The target is a DUF4224 domain-containing protein from Castellaniella, possibly a single domain of it.

Target sequence: MPETGILLTRAQLEELTGTKQPARMADWLEQRHWVYEPATRRGEIPRVSRQHFEARMSGKSNTPRRNGPRLDFLTAR

Starting nanobody, numbered sequentially along the chain: QVQLVESGGGLVQAGGSLRLSCAVSGRTSGIGGYGWFRQAPGKEREFVAGIQPVLGTTYVADSAKGRFTISRDNAKNSVYLQMDSLKPEDTALYYCAAKLKDNYGEYDSPSGYDYWGQGTQVTVSS

In silico complex, binder last:
């Protein structure tokens, strides 16, 4: 699907992570367990899909909670 | 460290319109979402509309779809709820709320929000 290749822009990642430095963006995402694809070249931003971002921020992704119960129950909600 | 102050409530006749404002102050860099909720006497607080500031994605409760619009003015640090075609059942205390980026709670649940304003009353007469 072409829409699955739609990524957050640099400006959107800057707003999300609070930094303009790609390495610090990646650190921010890693520390918070975001799903992203690391940059393949220096100076490039990490790649975060719009779909994953929206799912995470909506709270409707059925991903494991930080201190929630068993993981496999989320799909039955 | 985040403060929300609602305004714009009041008395309006059915079919009328109101625009609610939510002034946001404090450390806003950590906020990952905003929402409007409402609570009528004897009822639980219910979701009305929400906005995700990074992408501008909006959500509207079924009861308000086509009538209410949420928007954000980044320059003014303000969130708005435009309410059109108001009905007596829209009468409630309306709350602005903010959720932190690290809050994985659902956008339509009060437990998914970290900061709350004091509310502004909307009364719709028939």
């Amino acid at each position: 699907m072409p829409e699955t290749g739609i990524l957050l822009t640099r400006a959107q990642l800057e707003e999300l992570t609070g930094t303009k430095q790609p390495a610090r963006m990646a650190d921010w995402l890693e520390q918070r367990h975001w799903v992203y694809e690391p940059a393949t070249r220096r100076g490039e931003i990490p790649r975060v899909s719009r779909q994953h971002f929206e799912a995470r921020m909506s709270g409707k992704s059925n991903t494991p909670r930080r201190n929630g119960p068993r993981l496999d129950f989320l799909t039955a909600r | 460290q985040v403060q929300l102050v609602e305004s714009g409530g009041g008395l309006v006749q059915a079919g009328g319109s109101l625009r609610l404002s939510c002034a946001v102050s404090g450390r806003t860099s950590g906020i990952g979402g905003y929402g409007w909720f409402r609570q009528a006497p004897g009822k639980e607080r219910e979701f009305v509309a929400g906005i995700q500031p990074v992408l501008g994605t909006t959500y509207v409760a079924d009861s308000a779809k086509g009538r209410f619009t949420i928007s954000r003015d980044n320059a003014k640090n303000s969130v708005y709820l435009q309410m059109d075609s108001l009905k007596p059942e829209d009468t409630a205390l309306y709350y602005c709320a903010a959720k932190l980026k690290d809050n994985y709670g659902e956008y339509d649940s009060p437990s998914g929000y970290d900061y709350w304003g004091q509310g502004t009353q909307v009364t719709v007469s028939s």

All structures here are computed models of target and binder, so every binding outcome is a prediction rather than a measurement.

Q: In the binder's CDR3, L100 makes no lasting contact with the target, and G105 only brushes target S58 and G59. What follows from L100T and G105K?

A: The pair is predicted to strengthen binding and becomes the baseline. T100 and K105 engage the target no more than the old residues did. Elsewhere, binder Y104 reaches target M57, while binder E106 loses its salt bridge to target K60. Any benefit seems indirect, perhaps through the loop's shape.

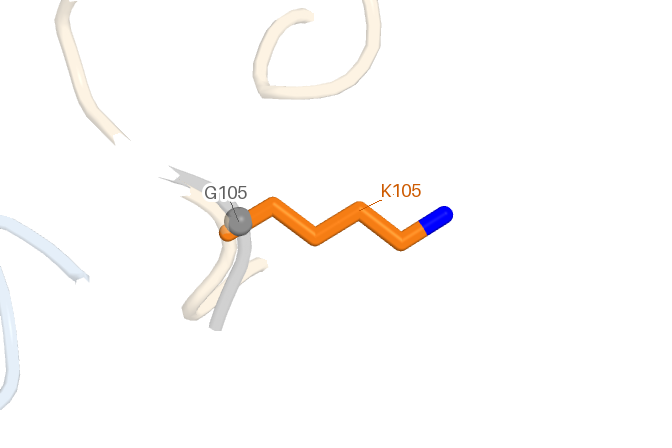
G105K, with no target residue near enough to draw; close-ups show old side chains in gray, new ones in orange and target residues in blue. Here and below, any dashes link polar atoms that lie close in one sampled model; a bond that most other predictions lack is treated as absent in the text.

Q: Binder Q52 in CDR2 rests against target F53. In CDR3, E106 lies against target K60, and S109 has no steady partner. How does a candidate with Q52L, E106D and S109T fare?

A: It is expected to enhance affinity greatly, and all three substitutions carry forward. L52 touches target F53 and M57, D106 forms a salt bridge with K60, and T109 stays clear. Binder K99 also meets M57. Leucine plausibly suits this hydrophobic patch better than polar glutamine, though its share of the gain is not isolated.

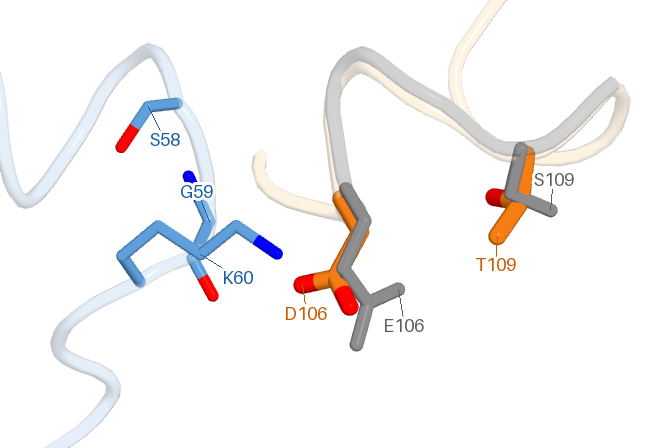
E106D and S109T beside target S58, G59 and K60.

Q: In CDR2, binder V54 contacts target Q12, E15, L16 and F53, while L55 contacts L8, Q12, R50, F53 and E54. Binder D106 pairs with target K60. What do V54I, L55F and D106P do?

A: Predicted affinity is about unchanged, so the baseline stays. I54 keeps valine's partners and adds a backbone hydrogen bond to target Q12. F55 loses target E54, P106 gives up the salt bridge, and binder L52 slips off F53. Gains and losses may cancel, or these contacts may matter little.

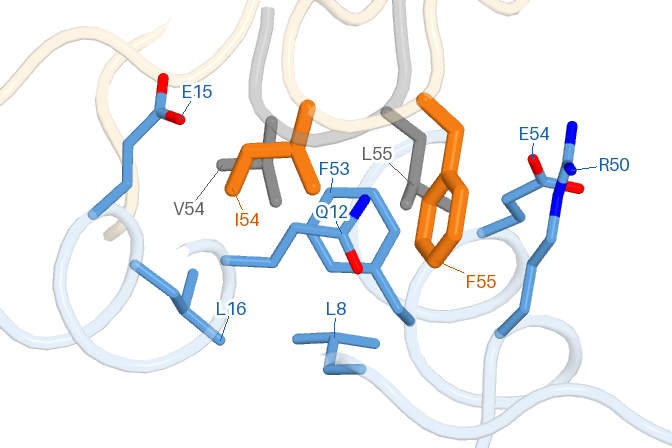
L55F and V54I among target L8, Q12, E15, L16, R50, F53 and E54.

Q: Binder L55 sits between target L8, F53 and their neighbors, and K99 in CDR3 leans on target M57. What comes of L55K with K99L?

A: Binding is predicted to weaken sharply, and the candidate is dropped. The model finds no reliable placement for the binder, so new contacts cannot be read. Lysine at 55 could put a charge in a partly hydrophobic site near target R50, but K99L may also contribute.

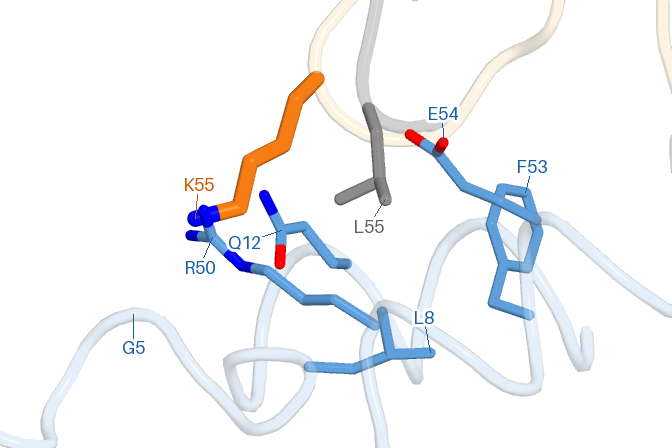
L55K, overlaid on the baseline's pose, with target G5, L8, Q12, R50, F53 and E54.

Q: Binder P53 in CDR2 just grazes target E15, and K99 touches target M57. What about P53L with K99Q?

A: A large loss of affinity is expected, and neither substitution is kept. Again the complex has no dependable arrangement. Proline may hold CDR2 in shape, though this candidate and the previous one both remove K99, which could be a shared cause.

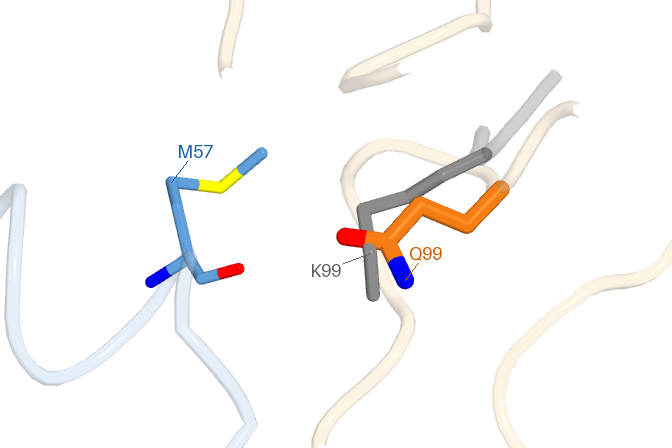
K99Q next to target M57.

Q: Binder D106 has a salt bridge to target K60. Its neighbor Y107 touches target S58 and K60 and shares a backbone hydrogen bond with S58. How do D106E and Y107I affect the complex?

A: They are predicted to strengthen binding, giving a new baseline. E106, the starting residue restored, only skims target S58 and G59. I107 keeps the backbone bond and the contact with S58, which binder Y59 now touches too. The smaller side chain may let the binder settle around S58, and neither a salt bridge at 106 nor a ring at 107 appears essential.

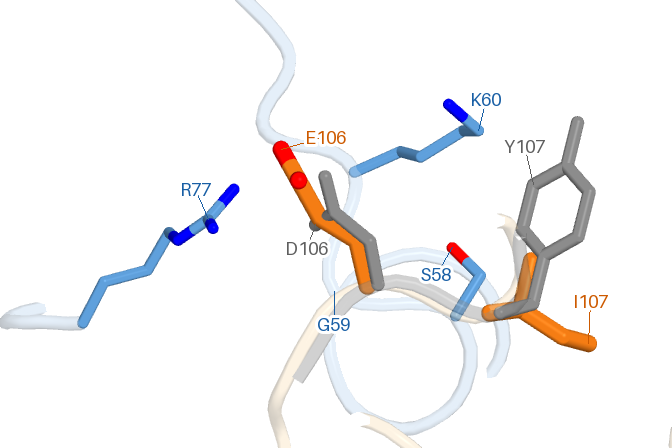
Y107I and D106E with target S58, G59, K60 and R77.

Q: Binder K99 now both touches target M57 and hydrogen-bonds to its backbone. K105 skims target M57 through G59, and D108 in CDR3 pairs with target K60. Where do K99R, K105G and D108E lead?

A: This candidate is expected to reduce affinity and is set aside. R99 keeps the hydrogen bond but no longer nestles against M57, G105 stays peripheral, and E108 retains the salt bridge. Binder Y104 loses target W34 while gaining a hydrogen bond to R56, and binder L55 loses target E54. Preserving charge at 99 and 108 may not preserve the surrounding fit.

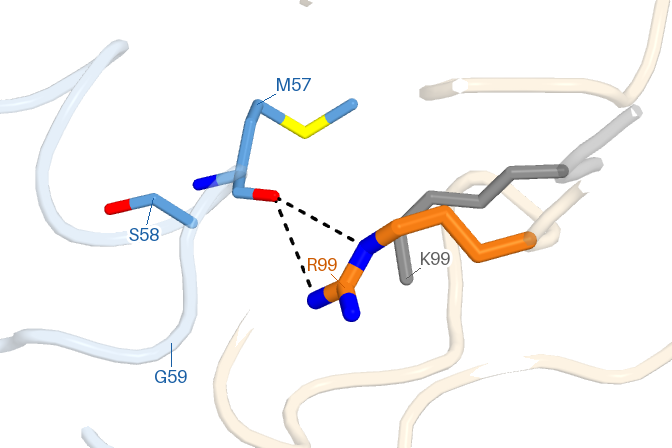
K99R near target M57, S58 and G59.

Q: With binder K105 at the interface's edge and D108 bridging to target K60, what is the effect of K105S and D108S?

A: Weaker binding is predicted, so the baseline stands. S105 is as marginal as the lysine, and S108 hardly reaches K60. Binder Y59 picks up K60, while K99 stops resting against target M57. The missing salt bridge is a likely cause, although both candidates that remove K105 are predicted to lose affinity.

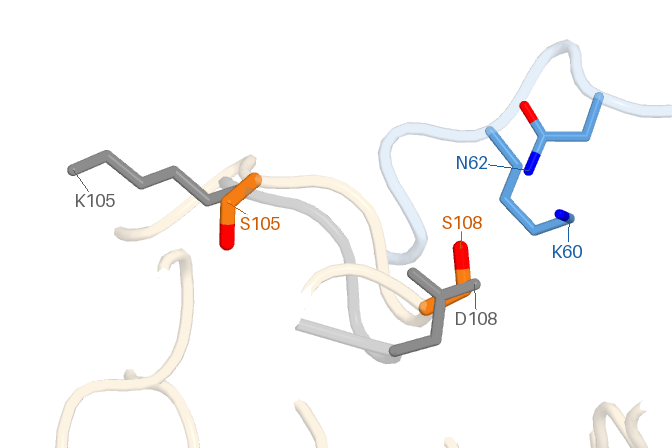
K105S and D108S with target K60 and N62.

Q: Binder L55 occupies its site by target L8 and F53. Y104 in CDR3 lies against target W34, R56 and M57 and hydrogen-bonds to W34. What happens with L55F and Y104K?

A: The pair is expected to reduce affinity severely and is discarded. F55 again loses target E54, and K104 trades tyrosine's contacts for a positive charge near target R56. Binder L52 and V54 lose target F53 and L16, respectively. Since L55F appeared earlier in a neutral candidate, suspicion falls on the lost ring and the charge repulsion at 104.

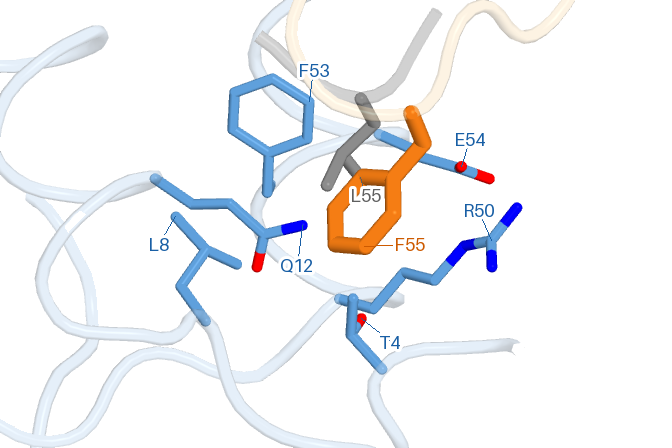
L55F amid target T4, L8, Q12, R50, F53 and E54.

Q: Binder G32 in CDR1 lightly brushes target M57, and T57 in CDR2 touches and hydrogen-bonds to target E54. How do G32N and T57S turn out?

A: Predicted binding weakens greatly, and the baseline is retained. S57 keeps threonine's interactions, and N32 presses against M57. However, binder K101 no longer rests on target L16 and W28, nor binder Y104 on W34. A side chain at 32 may crowd CDR3, though T57S cannot be cleared.

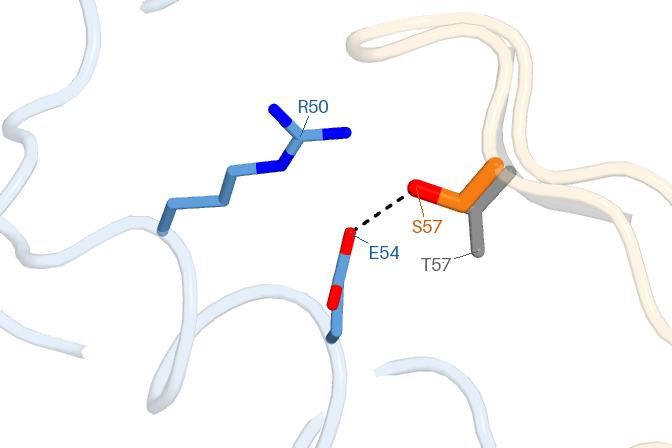
T57S beside target R50 and E54.

Q: Binder L52 covers target F53 and M57, while Y104 spans target W34, R56 and M57. What results from L52F with Y104L?

A: Affinity is expected to fall steeply, so both are rejected. F52 keeps leucine's partners and adds target S58, which binder Y59 loses. L104 holds only R56. Hydrophobicity alone seems insufficient at 104, as leucine lacks tyrosine's flat ring and hydroxyl, though the bulkier F52 could also interfere.

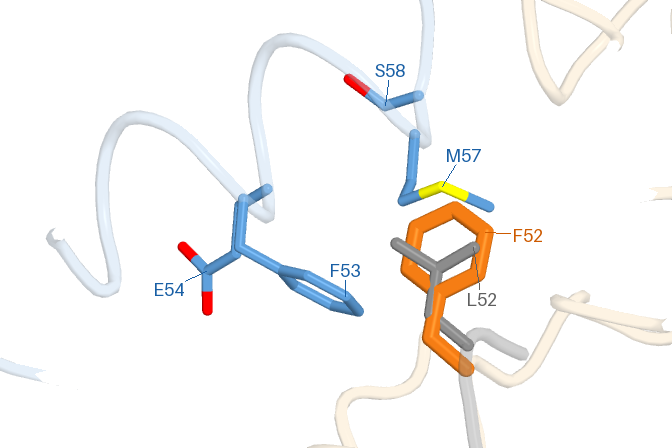
L52F against target F53, E54, M57 and S58.

Q: Binder Y59, beside the CDR2 loop, touches target S58, and Y104 has its contacts with target W34, R56 and M57. What do Y59F and Y104P bring?

A: They are predicted to weaken binding and are not adopted. F59 still touches S58, but P104 merely grazes target G59. Binder K99 lets go of target M57, which binder K101 now meets. Losing the tyrosine at 104 is the likelier cause, although the contacts do not explain why this drop is smaller than in the Y104L candidate.

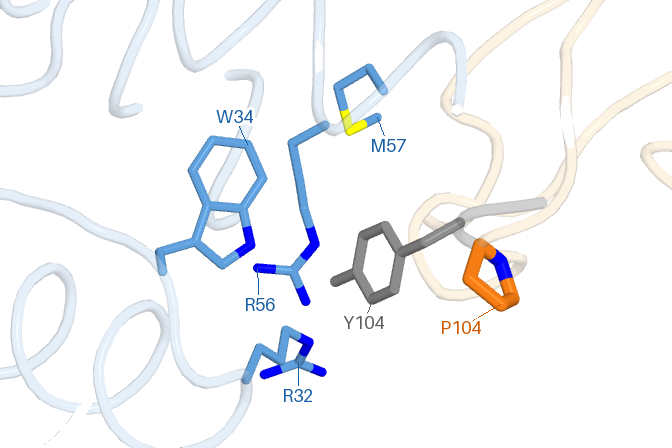
Y104P with target R32, W34, R56 and M57.

Q: Binder L55 lies by target L8 and F53, Y104 by target W34, and E106 skims target S58 and G59. How does the combination of L55F, Y104L and E106R perform?

A: It is expected to reduce affinity by a wide margin, leaving the baseline in place. F55 loses target E54, L104 again keeps only R56, and binder V54 loses target L16. R106 brings a positive charge close to target K60, so repulsion may add to the cost of removing tyrosine.

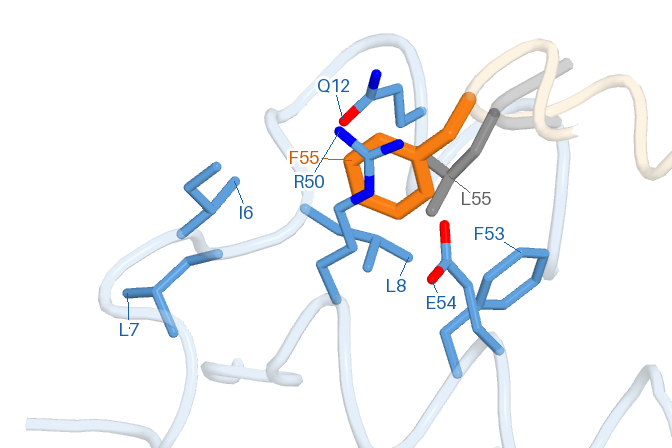
L55F surrounded by target I6, L7, L8, Q12, R50, F53 and E54.

Q: In CDR3, binder K101 lies along target L16 and W28 and hydrogen-bonds to the backbone of E15 and L16. D102 forms a salt bridge with target R32, and Y59 touches target S58. What is the result of Y59F, K101R and D102S?

A: Much weaker binding is predicted, and none carries forward. F59 keeps S58. R101 still lies on L16 and W28, but its hydrogen bonds shift to the backbone of target L16 and T17. S102 scarcely reaches R32. The lost salt bridge and arginine's different geometry are both plausible causes.

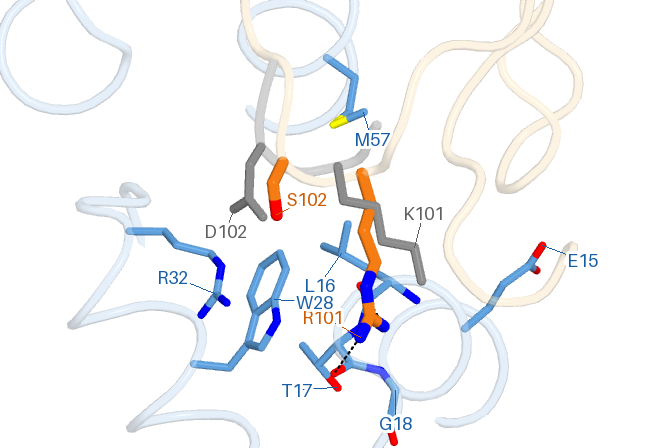
K101R and D102S with target E15, L16, T17, G18, W28, R32 and M57.

Q: Binder V54 and K101 both contact target E15 and L16, and Y104 rests on target W34, R56 and M57. What do V54L, K101R and Y104D produce?

A: The candidate is expected to reduce affinity greatly and is passed over. L54 loses L16. R101 bonds to the backbone of L16 but not E15, and leans on target W28 and M57. D104 only brushes target R56 and G59, so an opposite charge appears to be no replacement for the ring.

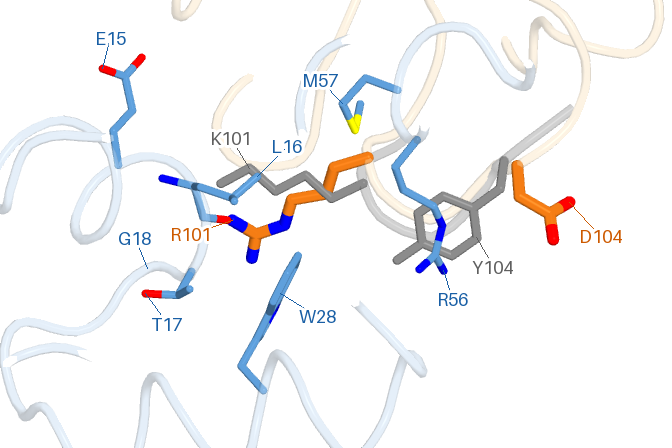
K101R and Y104D near target E15, L16, T17, G18, W28, R56 and M57.

Q: Binder G32 grazes target M57, L52 touches target F53 and M57, and V54 fits among Q12, E15, L16 and F53. How do G32M, L52R and V54W fare?

A: A steep decline in predicted affinity rules them out. No trustworthy binding arrangement emerges. All three add bulk, and arginine brings charge to a hydrophobic patch, so crowding or mismatched polarity could be responsible.

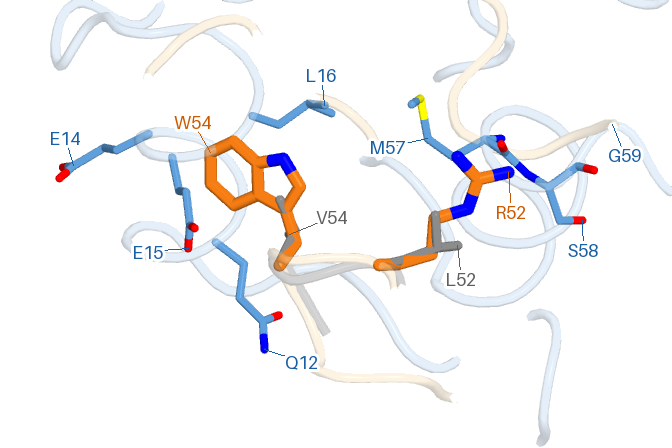
V54W and L52R, overlaid on the baseline's pose, with target Q12, E14, E15, L16, M57, S58 and G59.

Q: Binder K101 bonds to the backbone of target E15 and L16 while touching L16 and W28, and E106 skims target S58 and G59. What comes of K101M and E106Y?

A: Binding is predicted to weaken substantially, and the baseline holds. M101 contacts target L16, W28, W34, F53 and M57 but loses the hydrogen bonds, while Y106 rests on G59. Binder Y104 stops lying against W34, and binder D108 loses its salt bridge to target K60. Extra hydrophobic contact apparently cannot make up for these losses.

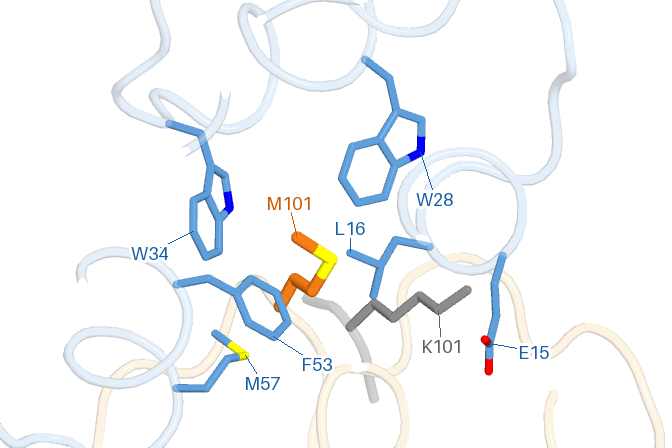
K101M among target E15, L16, W28, W34, F53 and M57.

The best design overall is the baseline reached with D106E and Y107I. Relative to the start it carries Q52L, L100T, G105K, Y107I and S109T. Its interface is modeled with confidence, and it is predicted to bind much more strongly.

Final sequence: QVQLVESGGGLVQAGGSLRLSCAVSGRTSGIGGYGWFRQAPGKEREFVAGILPVLGTTYVADSAKGRFTISRDNAKNSVYLQMDSLKPEDTALYYCAAKTKDNYKEIDTPSGYDYWGQGTQVTVSS

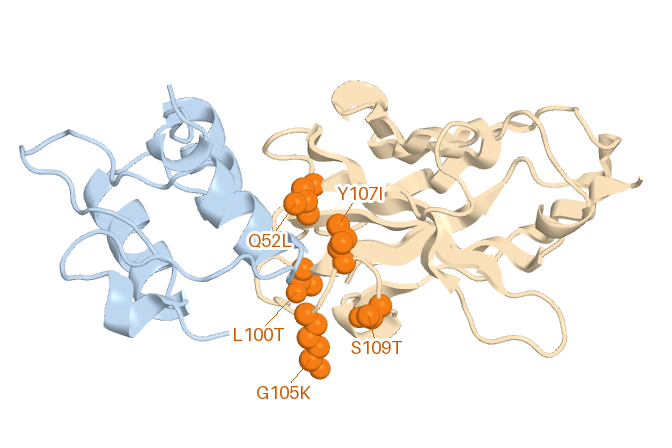
The whole final complex, with the target in pale blue, the binder in pale orange and side chains that differ from the start as orange spheres.

For this target, the predictions favor moderately sized hydrophobic side chains in CDR2: L52 over target F53 and M57, V54 by L16 and F53, and L55 by L8 and F53. Binder T57 adds a hydrogen bond to target E54, and binder Y59 rests on target S58.

In CDR3, they favor lysines at 99 and 101, which combine side-chain contact with hydrogen bonds to the target's backbone. They also favor tyrosine at 104 against target W34, R56 and M57, and aspartates at 102 and 108 facing target R32 and K60. Position 107 bonds to target S58 through its backbone and accommodates isoleucine.

The predictions argue against replacing binder K99, K101 or Y104, adding a side chain at G32, putting charge at 52 or 55, and placing positive residues near target R56 or K60. Because the substitutions came in groups, these preferences are inferences, best supported where several different replacements point the same way.